The target was a bacterial zinc finger CHC2-type domain-containing protein, possibly a single domain of it: MGKCFSSQELYRLRNSIPIDSLIEKKLAIPSKISEGIFRFLCPLCNEFQTAVNPKTNLGRCFLCEKNFNPIDMVMEWQGIGFVDSVKYLQTILK

The starting binder was a nanobody (VHH) of 119 residues: EVQLVESGGGLVQAGGSLRLSCAASGFTFSSYVNYWYRQAPGKQRVVVASINTTGSTAYSNSVKGRFTISRDNAKNTVYLQMNSLKPEDTAVYYCARRRRGAPIASAHWGQGTQVTVSS

Computed backbone of the complex, before any changes:
């Protein structure tokens, strides 16, 4: 793990892709609209008790009480580490 | 210590079926979420299917309706039934298991089994 990423680059990666688009269109995480709310499958517990907040660009699982930024979502869903997740996002945002 | 062993991979013609197994030693299923991942040549590993601690299942869009994840608690084994296989399903398939709510860094991984679908 020899790579460091700048704070500016990490900020860009967390905020340049809407997390609902990342979830649905890039990662293809199971998702649905339920009672008017975008629900994604939580990568930690496999339940749909979730929502996204477009102002913060975070997904949240209410059962696990955890938030996910785009980097977290790639890590947890793909089963890959931080460096590889950053590289994935760099690739899709080019 | 948990050890996961995949089996059931092989070569199959498009439209065919395979059933993958992931046998585990040690732990009860009640604490774990189980996953199948696949990695196609030149691509990153992606999740295919999952089954949670209560038996609720989920699938990637590319396999929905064709693949079924299931488990047998008495045998401590998770299965992936793959029907209507396509050349695009060619990959190494991995099973993984993590405690409910735990980060991926704590997951246990199998070594993988090759699935090849010819046209």
């Amino acid at each position: 793990m020899g790579k460091c990423f700048s704070s500016q680059e990490l900020y860009r990666l967390r905020n340049s892709i809407p997390i609902d688009s990342l979830i649905e269109k890039k990662l293809a995480i199971p998702s649905k609209i339920s009672e008017g709310i975008f629900r994604f499958l939580c990568p930690l517990c496999n339940e749909f008790q979730t929502a996204v907040n477009p102002k913060t660009n975070l997904g949240r699982c209410f059962l696990c009480e955890k938030n996910f930024n785009p980097i977290d979502m790639v890590m947890e869903w793909q089963g890959i580490g931080f460096v590889d997740s950053v590289k994935y996002l760099q690739t899709i945002l080019k | 210590e948990v050890q996961l062993v995949e089996s059931g991979g092989g070569l199959v013609q498009a439209g065919g079926s395979l059933r993958l197994s992931c046998a585990a030693s040690g732990f009860t299923f009640s604490s774990y979420v189980n996953y199948w991942y696949r990695q196609a040549p030149g691509k990153q590993r992606v999740v295919v299917a999952s089954i949670n601690t209560t038996g609720s299942t989920a699938y990637s869009n590319s396999v929905k309706g064709r693949f079924t994840i299931s488990r047998d608690n008495a045998k401590n084994t998770v299965y992936l039934q793959m029907n209507s296989l396509k050349p695009e399903d060619t990959a190494v398939y991995y099973c993984a298991r993590r405690r409910r709510g735990a980060p991926i860094a704590s997951a246990h991984w199998g070594q993988g089994t090759q699935v090849t679908v010819s046209s």

The site centered on a target loop running from Leu41 to Glu47, together with helical Glu76, Trp77 and Gln78 and the adjoining Gly79. The nanobody approached the loop with all three CDRs, while CDR3 and several framework residues met the helical patch. Numbering is sequential along each chain and follows no antibody scheme. All structures and outcomes here were computed, and none was tested experimentally.

As long as it carried R98F, the binder was predicted to underperform the starting design. Arg98, in CDR3, had hydrogen-bonded to the backbone of target Pro43 and Glu76 and formed a salt bridge with Glu76. A phenyl ring can do neither, which probably explained the decline, although the mutant could not be placed reliably.

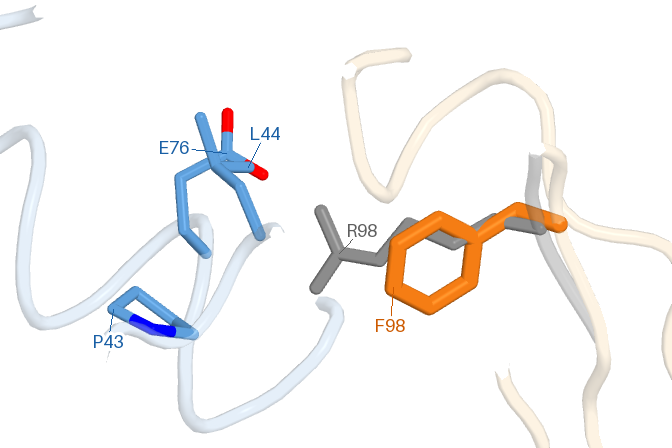
R98F is overlaid on the earlier pose near target Pro43, Leu44 and Glu76, with the old side chain gray, the new one orange and target residues blue. In every panel, a dashed line is a polar contact in that particular model; the text counts only contacts that most of the models share.

The predicted grip of the S56G mutant on the target tightened greatly. Ser56, in CDR2, had only grazed target Asn46, and glycine made no lasting contact, so direct contacts did not explain the gain. Glycine may have let the loop adopt a more suitable backbone shape. This mutant became the working design.

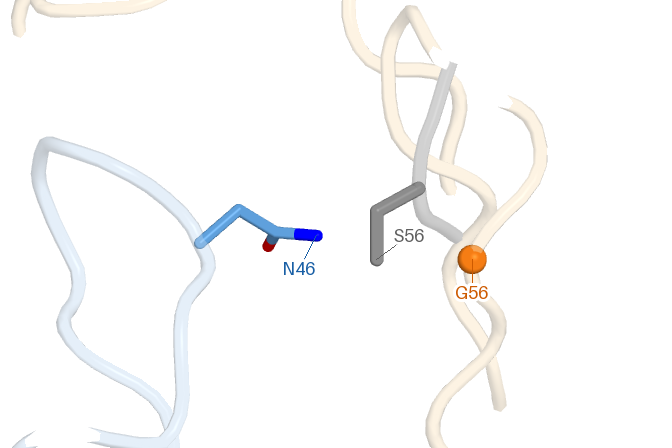
S56G is shown beside target Asn46.

For N52Q+R98M+I104N, the computed binding verdict was strongly unfavorable. In the working design, binder Asn52 rested against target Asn46, Arg98 hydrogen-bonded to the backbone of target Pro43 and Leu44, and Ile104 lay against target Trp77 and Gly79. The mutant lengthened an amide, removed a charged donor and made a hydrophobic side chain polar. It had no dependable pose, and the blame could not be divided.

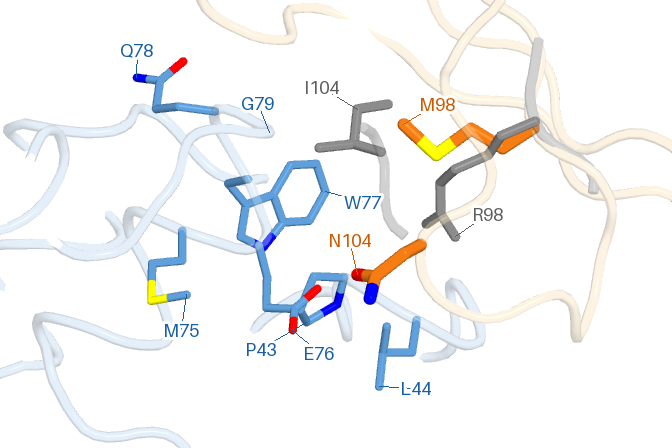
I104N and R98M are overlaid on the earlier pose near target Pro43, Leu44 and Met75 through Gly79.

The affinity prediction for Y35V+G101S+I104R was a steep decline from the working design. Tyr35, in CDR1, had hydrogen-bonded to target Asn46 and leaned on Trp77, while binder Gly101 made a backbone-to-backbone hydrogen bond with target Leu44. Valine lacks the hydroxyl and ring, serine restricts the backbone, and arginine put a charge where Ile104 had offered a nonpolar surface. Any of these could have mattered, and the mutant's placement was uncertain.

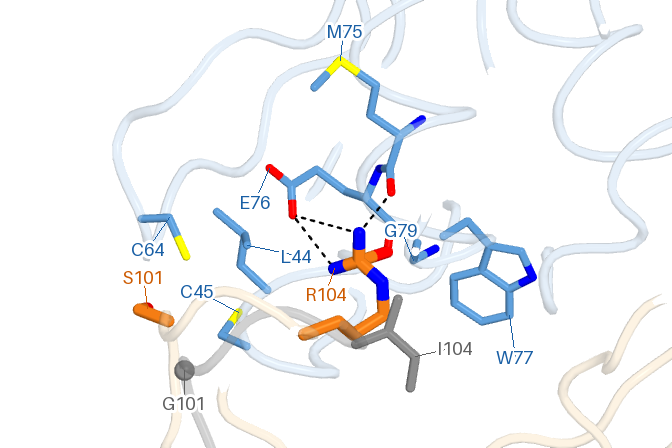
I104R and G101S are shown with target residues including Leu44, Cys45, Glu76 and Trp77.

The modelled interaction of the A102L mutant lost strength against the working design. Alanine and leucine at this CDR3 position both merely brushed target Leu44. Elsewhere, binder Tyr35 lost its hydrogen bond to target Asn46, and binder Gln44 lost contact with target Tyr88, suggesting an indirect effect on how the nanobody sat.

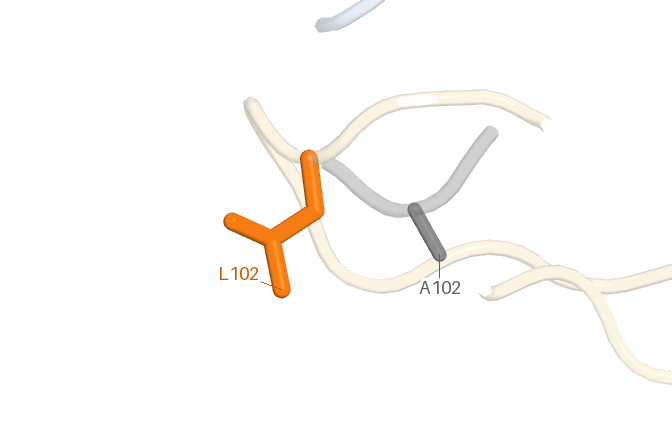
A102L is shown with no target residue close enough to draw.

Relative to the working design, R100Y was predicted to strongly disfavor complex formation. Arg100, in CDR3, had lain against target Cys45, hydrogen-bonded to its backbone and formed a salt bridge with target Glu47. No trustworthy pose emerged with tyrosine, and the missing positive charge was a plausible cause.

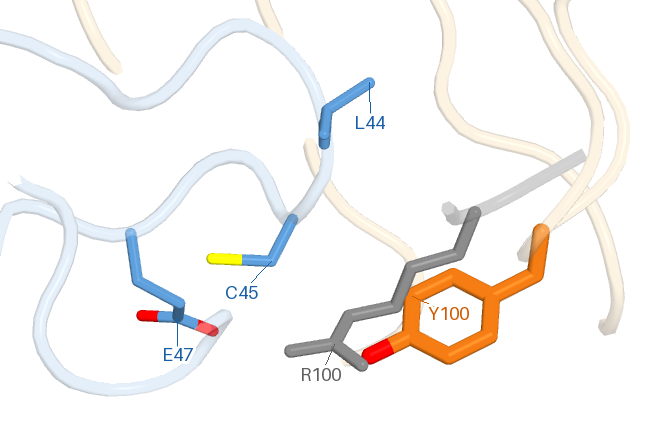
R100Y is overlaid on the earlier pose near target Leu44, Cys45 and Glu47.

With R98M as its only new substitution, the binder was expected to fall far short of the working design. Methionine is long and flexible but cannot donate hydrogen bonds to the backbone carbonyls of target Pro43 and Leu44. The mutant could not be positioned with confidence, so this substitution was damaging even without its earlier companions.

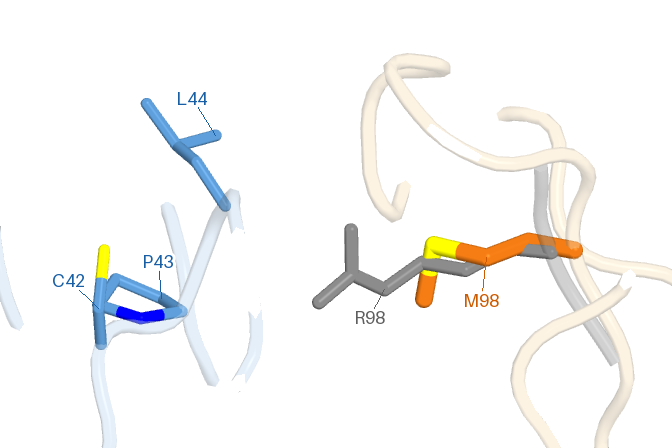
R98M is overlaid on the earlier pose near target Cys42, Pro43 and Leu44.

The computed grip of the R100W mutant loosened sharply. Tryptophan offers a broad surface and a ring NH, but no charge to pair with target Glu47, and the complex had no reliable arrangement. Both aromatic replacements suggested that bulk could not stand in for a flexible cation beside target Cys45.

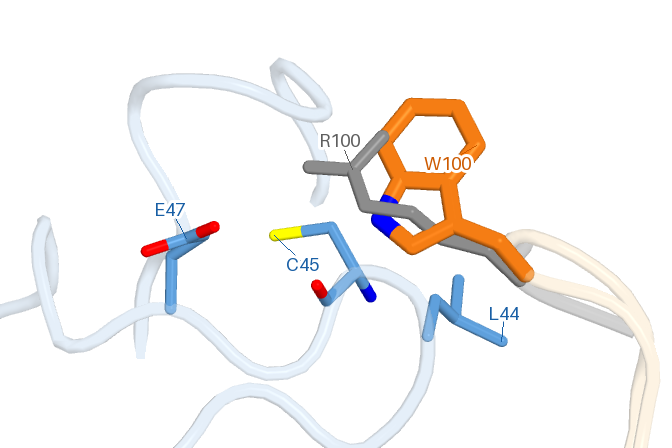
R100W is overlaid on the earlier pose beside target Leu44, Cys45 and Glu47.

For V33H+R98I+I104N, the predicted verdict on binding was heavily unfavorable. Val33, in CDR1, had sat against target Asn46, and histidine made that position larger and more polar. Isoleucine removed the donor at binder position 98, while asparagine replaced the hydrocarbon facing target Trp77. The pose was unresolved, and the separate effects remained unknown.

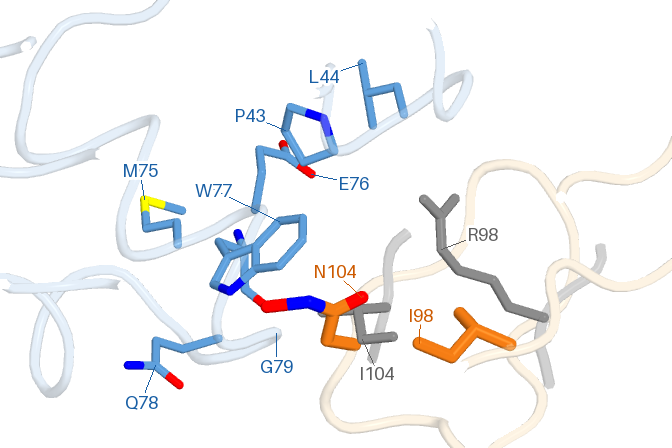
I104N and R98I are shown with target Pro43, Leu44 and Met75 through Gly79.

The expected affinity of I104P marked a large drop from the working design. Binder Ile104 had nestled against target Trp77 and Gly79. Proline reaches less far, constrains the backbone and lacks an amide hydrogen, so it may have spoiled either the packing or the shape of CDR3. There was no dependable pose to distinguish these explanations.

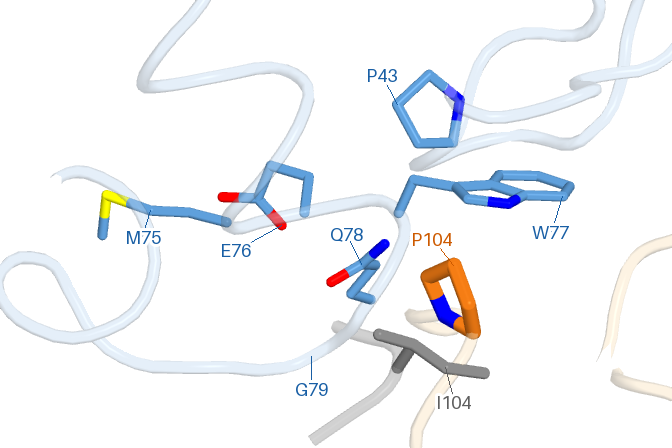
I104P is shown with target Pro43 and Met75 through Gly79.

The interaction made by the N52Y mutant lost much of its predicted strength. The compact Asn52 of CDR2 had fitted against target Asn46. A tyrosine ring may have crowded that spot, although the mutant's position was too uncertain to show a clash.

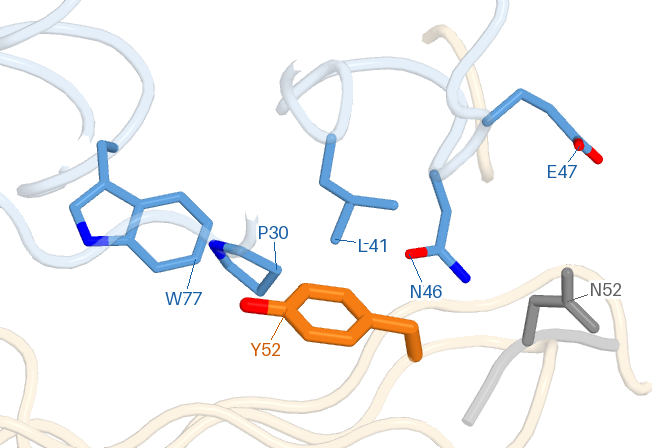
N52Y is shown with target Pro30, Leu41, Asn46, Glu47 and Trp77.

Compared with the working design, N52K seemed in the computation to greatly disfavor complex formation. Lysine kept the contact with target Asn46 and added a salt bridge to Glu47, so the contacts did not explain the loss. Together with the tyrosine result, this suggested that binder position 52 preferred a short side chain, even over an extra ion pair.

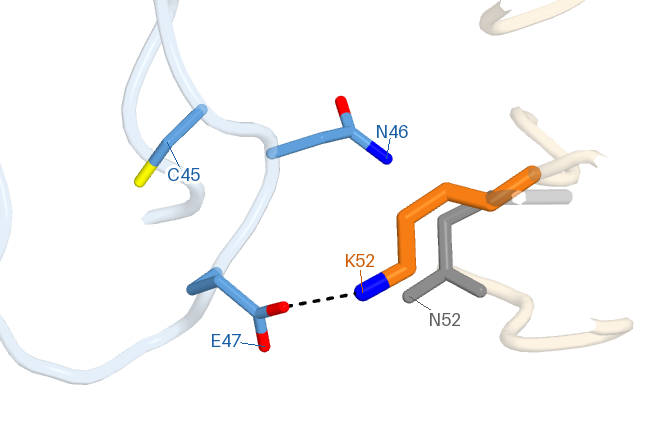
N52K is shown with target Cys45, Asn46 and Glu47.

As long as R98K was included, the binder was predicted to outbind the working design by a wide margin. Lysine preserved the hydrogen bonds to the backbone of target Pro43 and Leu44, and binder Tyr35 gained packing against target Asn46. Unlike phenylalanine, methionine or isoleucine, lysine remained a charged donor, and its smaller head may have fitted the loop better than arginine's. The substitution joined S56G in the working design.

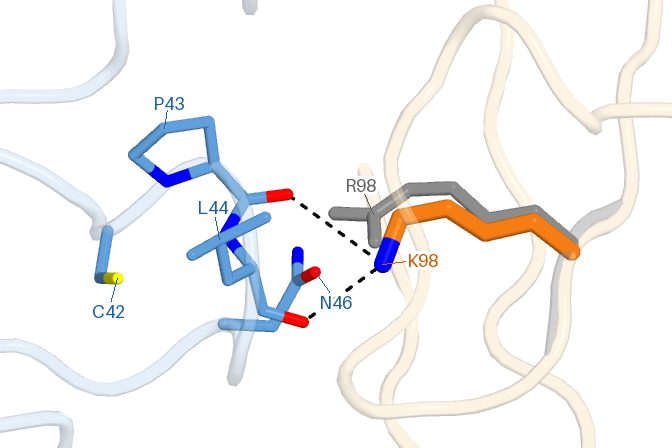
R98K is shown with target Cys42, Pro43, Leu44 and Asn46.

When A102L was tried on this background, the modelled grip neither tightened nor loosened appreciably. Either side chain made only glancing contact with target Pro43 and Leu44, so the added hydrocarbon apparently had little to bury. The working design stayed unchanged. The contrast with the earlier A102L mutant suggested that a substitution's effect depended on the surrounding sequence.

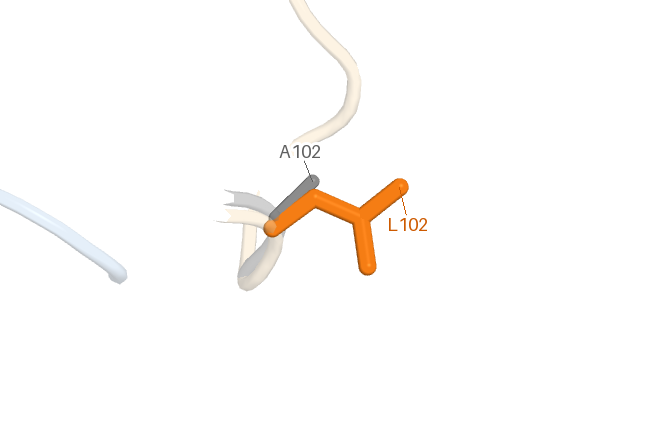
A102L appears alone, with no target residue near enough to be drawn.

For T54D+R99Q+A102L, the computed binding verdict was favorable. Binder Thr54 had made no stable contact, and aspartate there lay near the like charge of target Glu47, ordinarily a liability. Binder position 99 stayed out of steady contact, and position 102 still only skimmed target Pro43 and Leu44.

The gains lay elsewhere. Binder Asn52 formed a hydrogen bond to target Asn46, and binder Pro103 and Ile104 settled against target Leu44 and Pro43 respectively, although Tyr35 lost its packing against target Asn46. The loops may have adjusted subtly, but no single substitution could be credited. All three were carried forward.

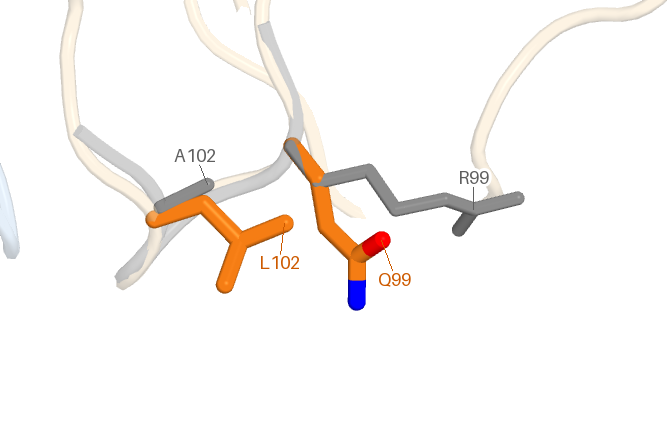
A102L and R99Q are shown with no target residue close enough to draw.

The affinity prediction for Y35S was a severe decline from the working design. Serine still hydrogen-bonded to target Asn46 but lost the ring's contact with target Trp77, and the nanobody shifted. Binder Val33 moved from target Asn46 to Glu47, and binder Tyr37 traded its hydrogen bond to the target Trp77 backbone for one to Asn46. In the framework, Val47 gained contact with target Leu41 while Gln44 left target Tyr88. A hydroxyl alone was apparently not enough, and the ring probably helped hold the orientation.

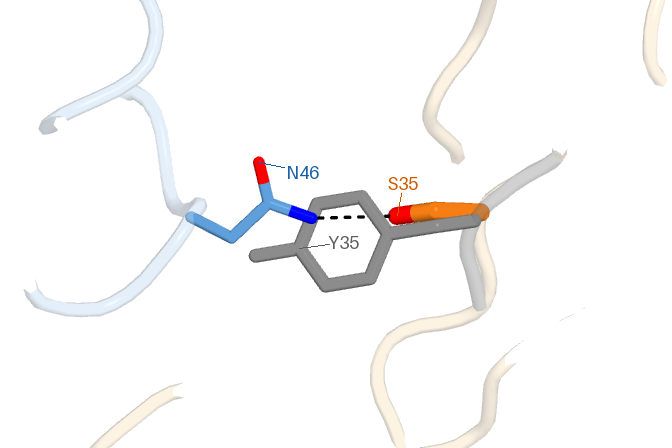
Y35S is shown near target Asn46, with the old binder overlaid on the new pose.

The modelled interaction of Y59F+K98Y+A105Y was far weaker than that of the working design. Binder Tyr59 had lightly touched target Pro30 and Ser31, Lys98 had bonded to the target loop's backbone, and Ala105 had lain against target Gly79. No credible pose was found. Losing the cation at position 98 fitted the earlier declines, but crowding at 105 or the missing hydroxyl at 59 could also have contributed.

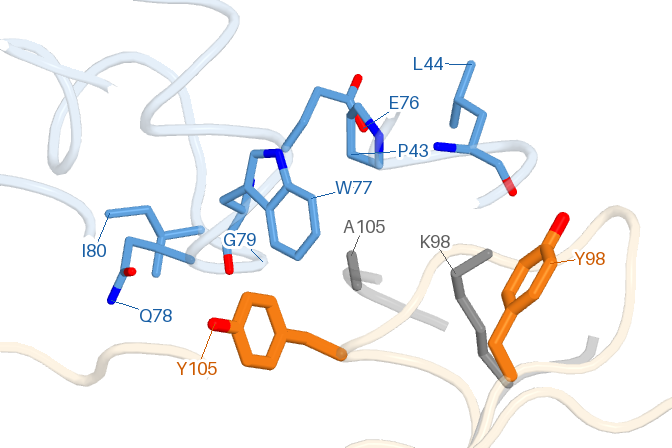
K98Y and A105Y are overlaid on the earlier pose near target Pro43, Leu44 and Glu76 through Ile80.

Relative to the working design, I104W was predicted to disfavor complex formation markedly. Isoleucine had packed against target Pro43 and Trp77, whereas tryptophan hydrogen-bonded to the Pro43 backbone and lay against Glu76 and Trp77. Binder Val47 gained contact with target Ile29, and binder Asn52 exchanged its hydrogen bond to target Asn46 for bonds to that residue's backbone and to Glu47. However, binder Arg100 and Pro103 lost their packing against target Cys45 and Leu44 respectively, suggesting that the large ring disturbed the fit of CDR3.

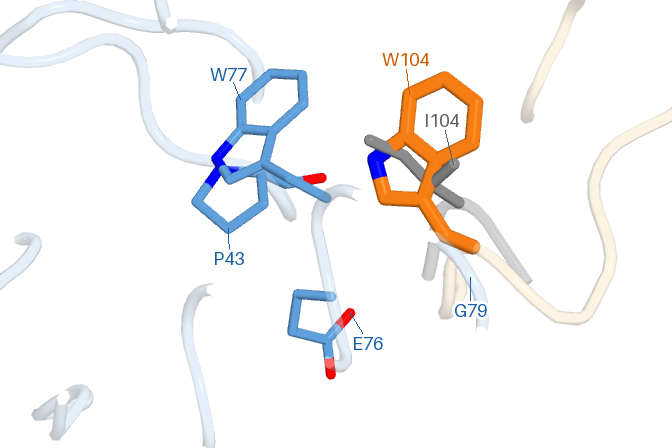
I104W is shown with target Pro43, Glu76, Trp77 and Gly79.

The best design overall carried T54D+S56G+R98K+R99Q+A102L. It was predicted to bind far better than the start, with a confidently modelled interface, and its sequence was: EVQLVESGGGLVQAGGSLRLSCAASGFTFSSYVNYWYRQAPGKQRVVVASINTDGGTAYSNSVKGRFTISRDNAKNTVYLQMNSLKPEDTAVYYCARKQRGLPIASAHWGQGTQVTVSS

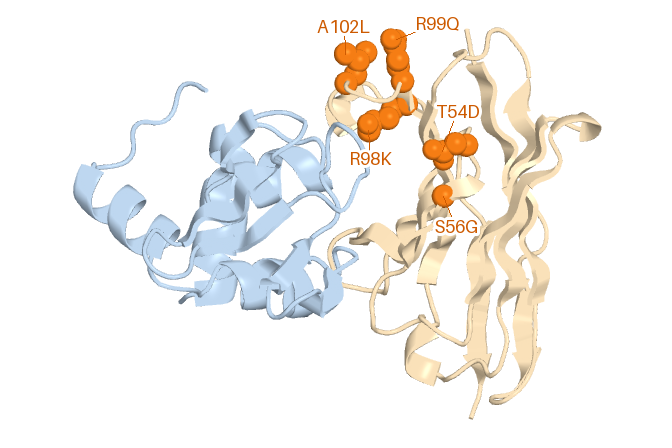
The whole final complex is shown with the target pale blue, the binder pale orange and the side chains that differ from the start as orange spheres.

The predictions favored a binder that held the target loop from Pro43 to Glu47 while covering Trp77. In CDR3, that meant a charged donor at 98, preferably lysine, for the target backbone, arginine at 100 for target Glu47, and a medium-sized hydrophobic residue such as isoleucine at 104. Binder Gly101 and Pro103 completed the contact with target Leu44. Around target Asn46, the predictions favored a compact asparagine at binder position 52 and a tyrosine at 35, whose ring also reached target Trp77. Glycine at binder position 56 helped without steady contact, as did T54D+R99Q+A102L as a group. The changes to avoid were uncharged residues at 98, aromatics at 100, long or bulky side chains at 52, a small residue at 35, and proline or tryptophan at 104.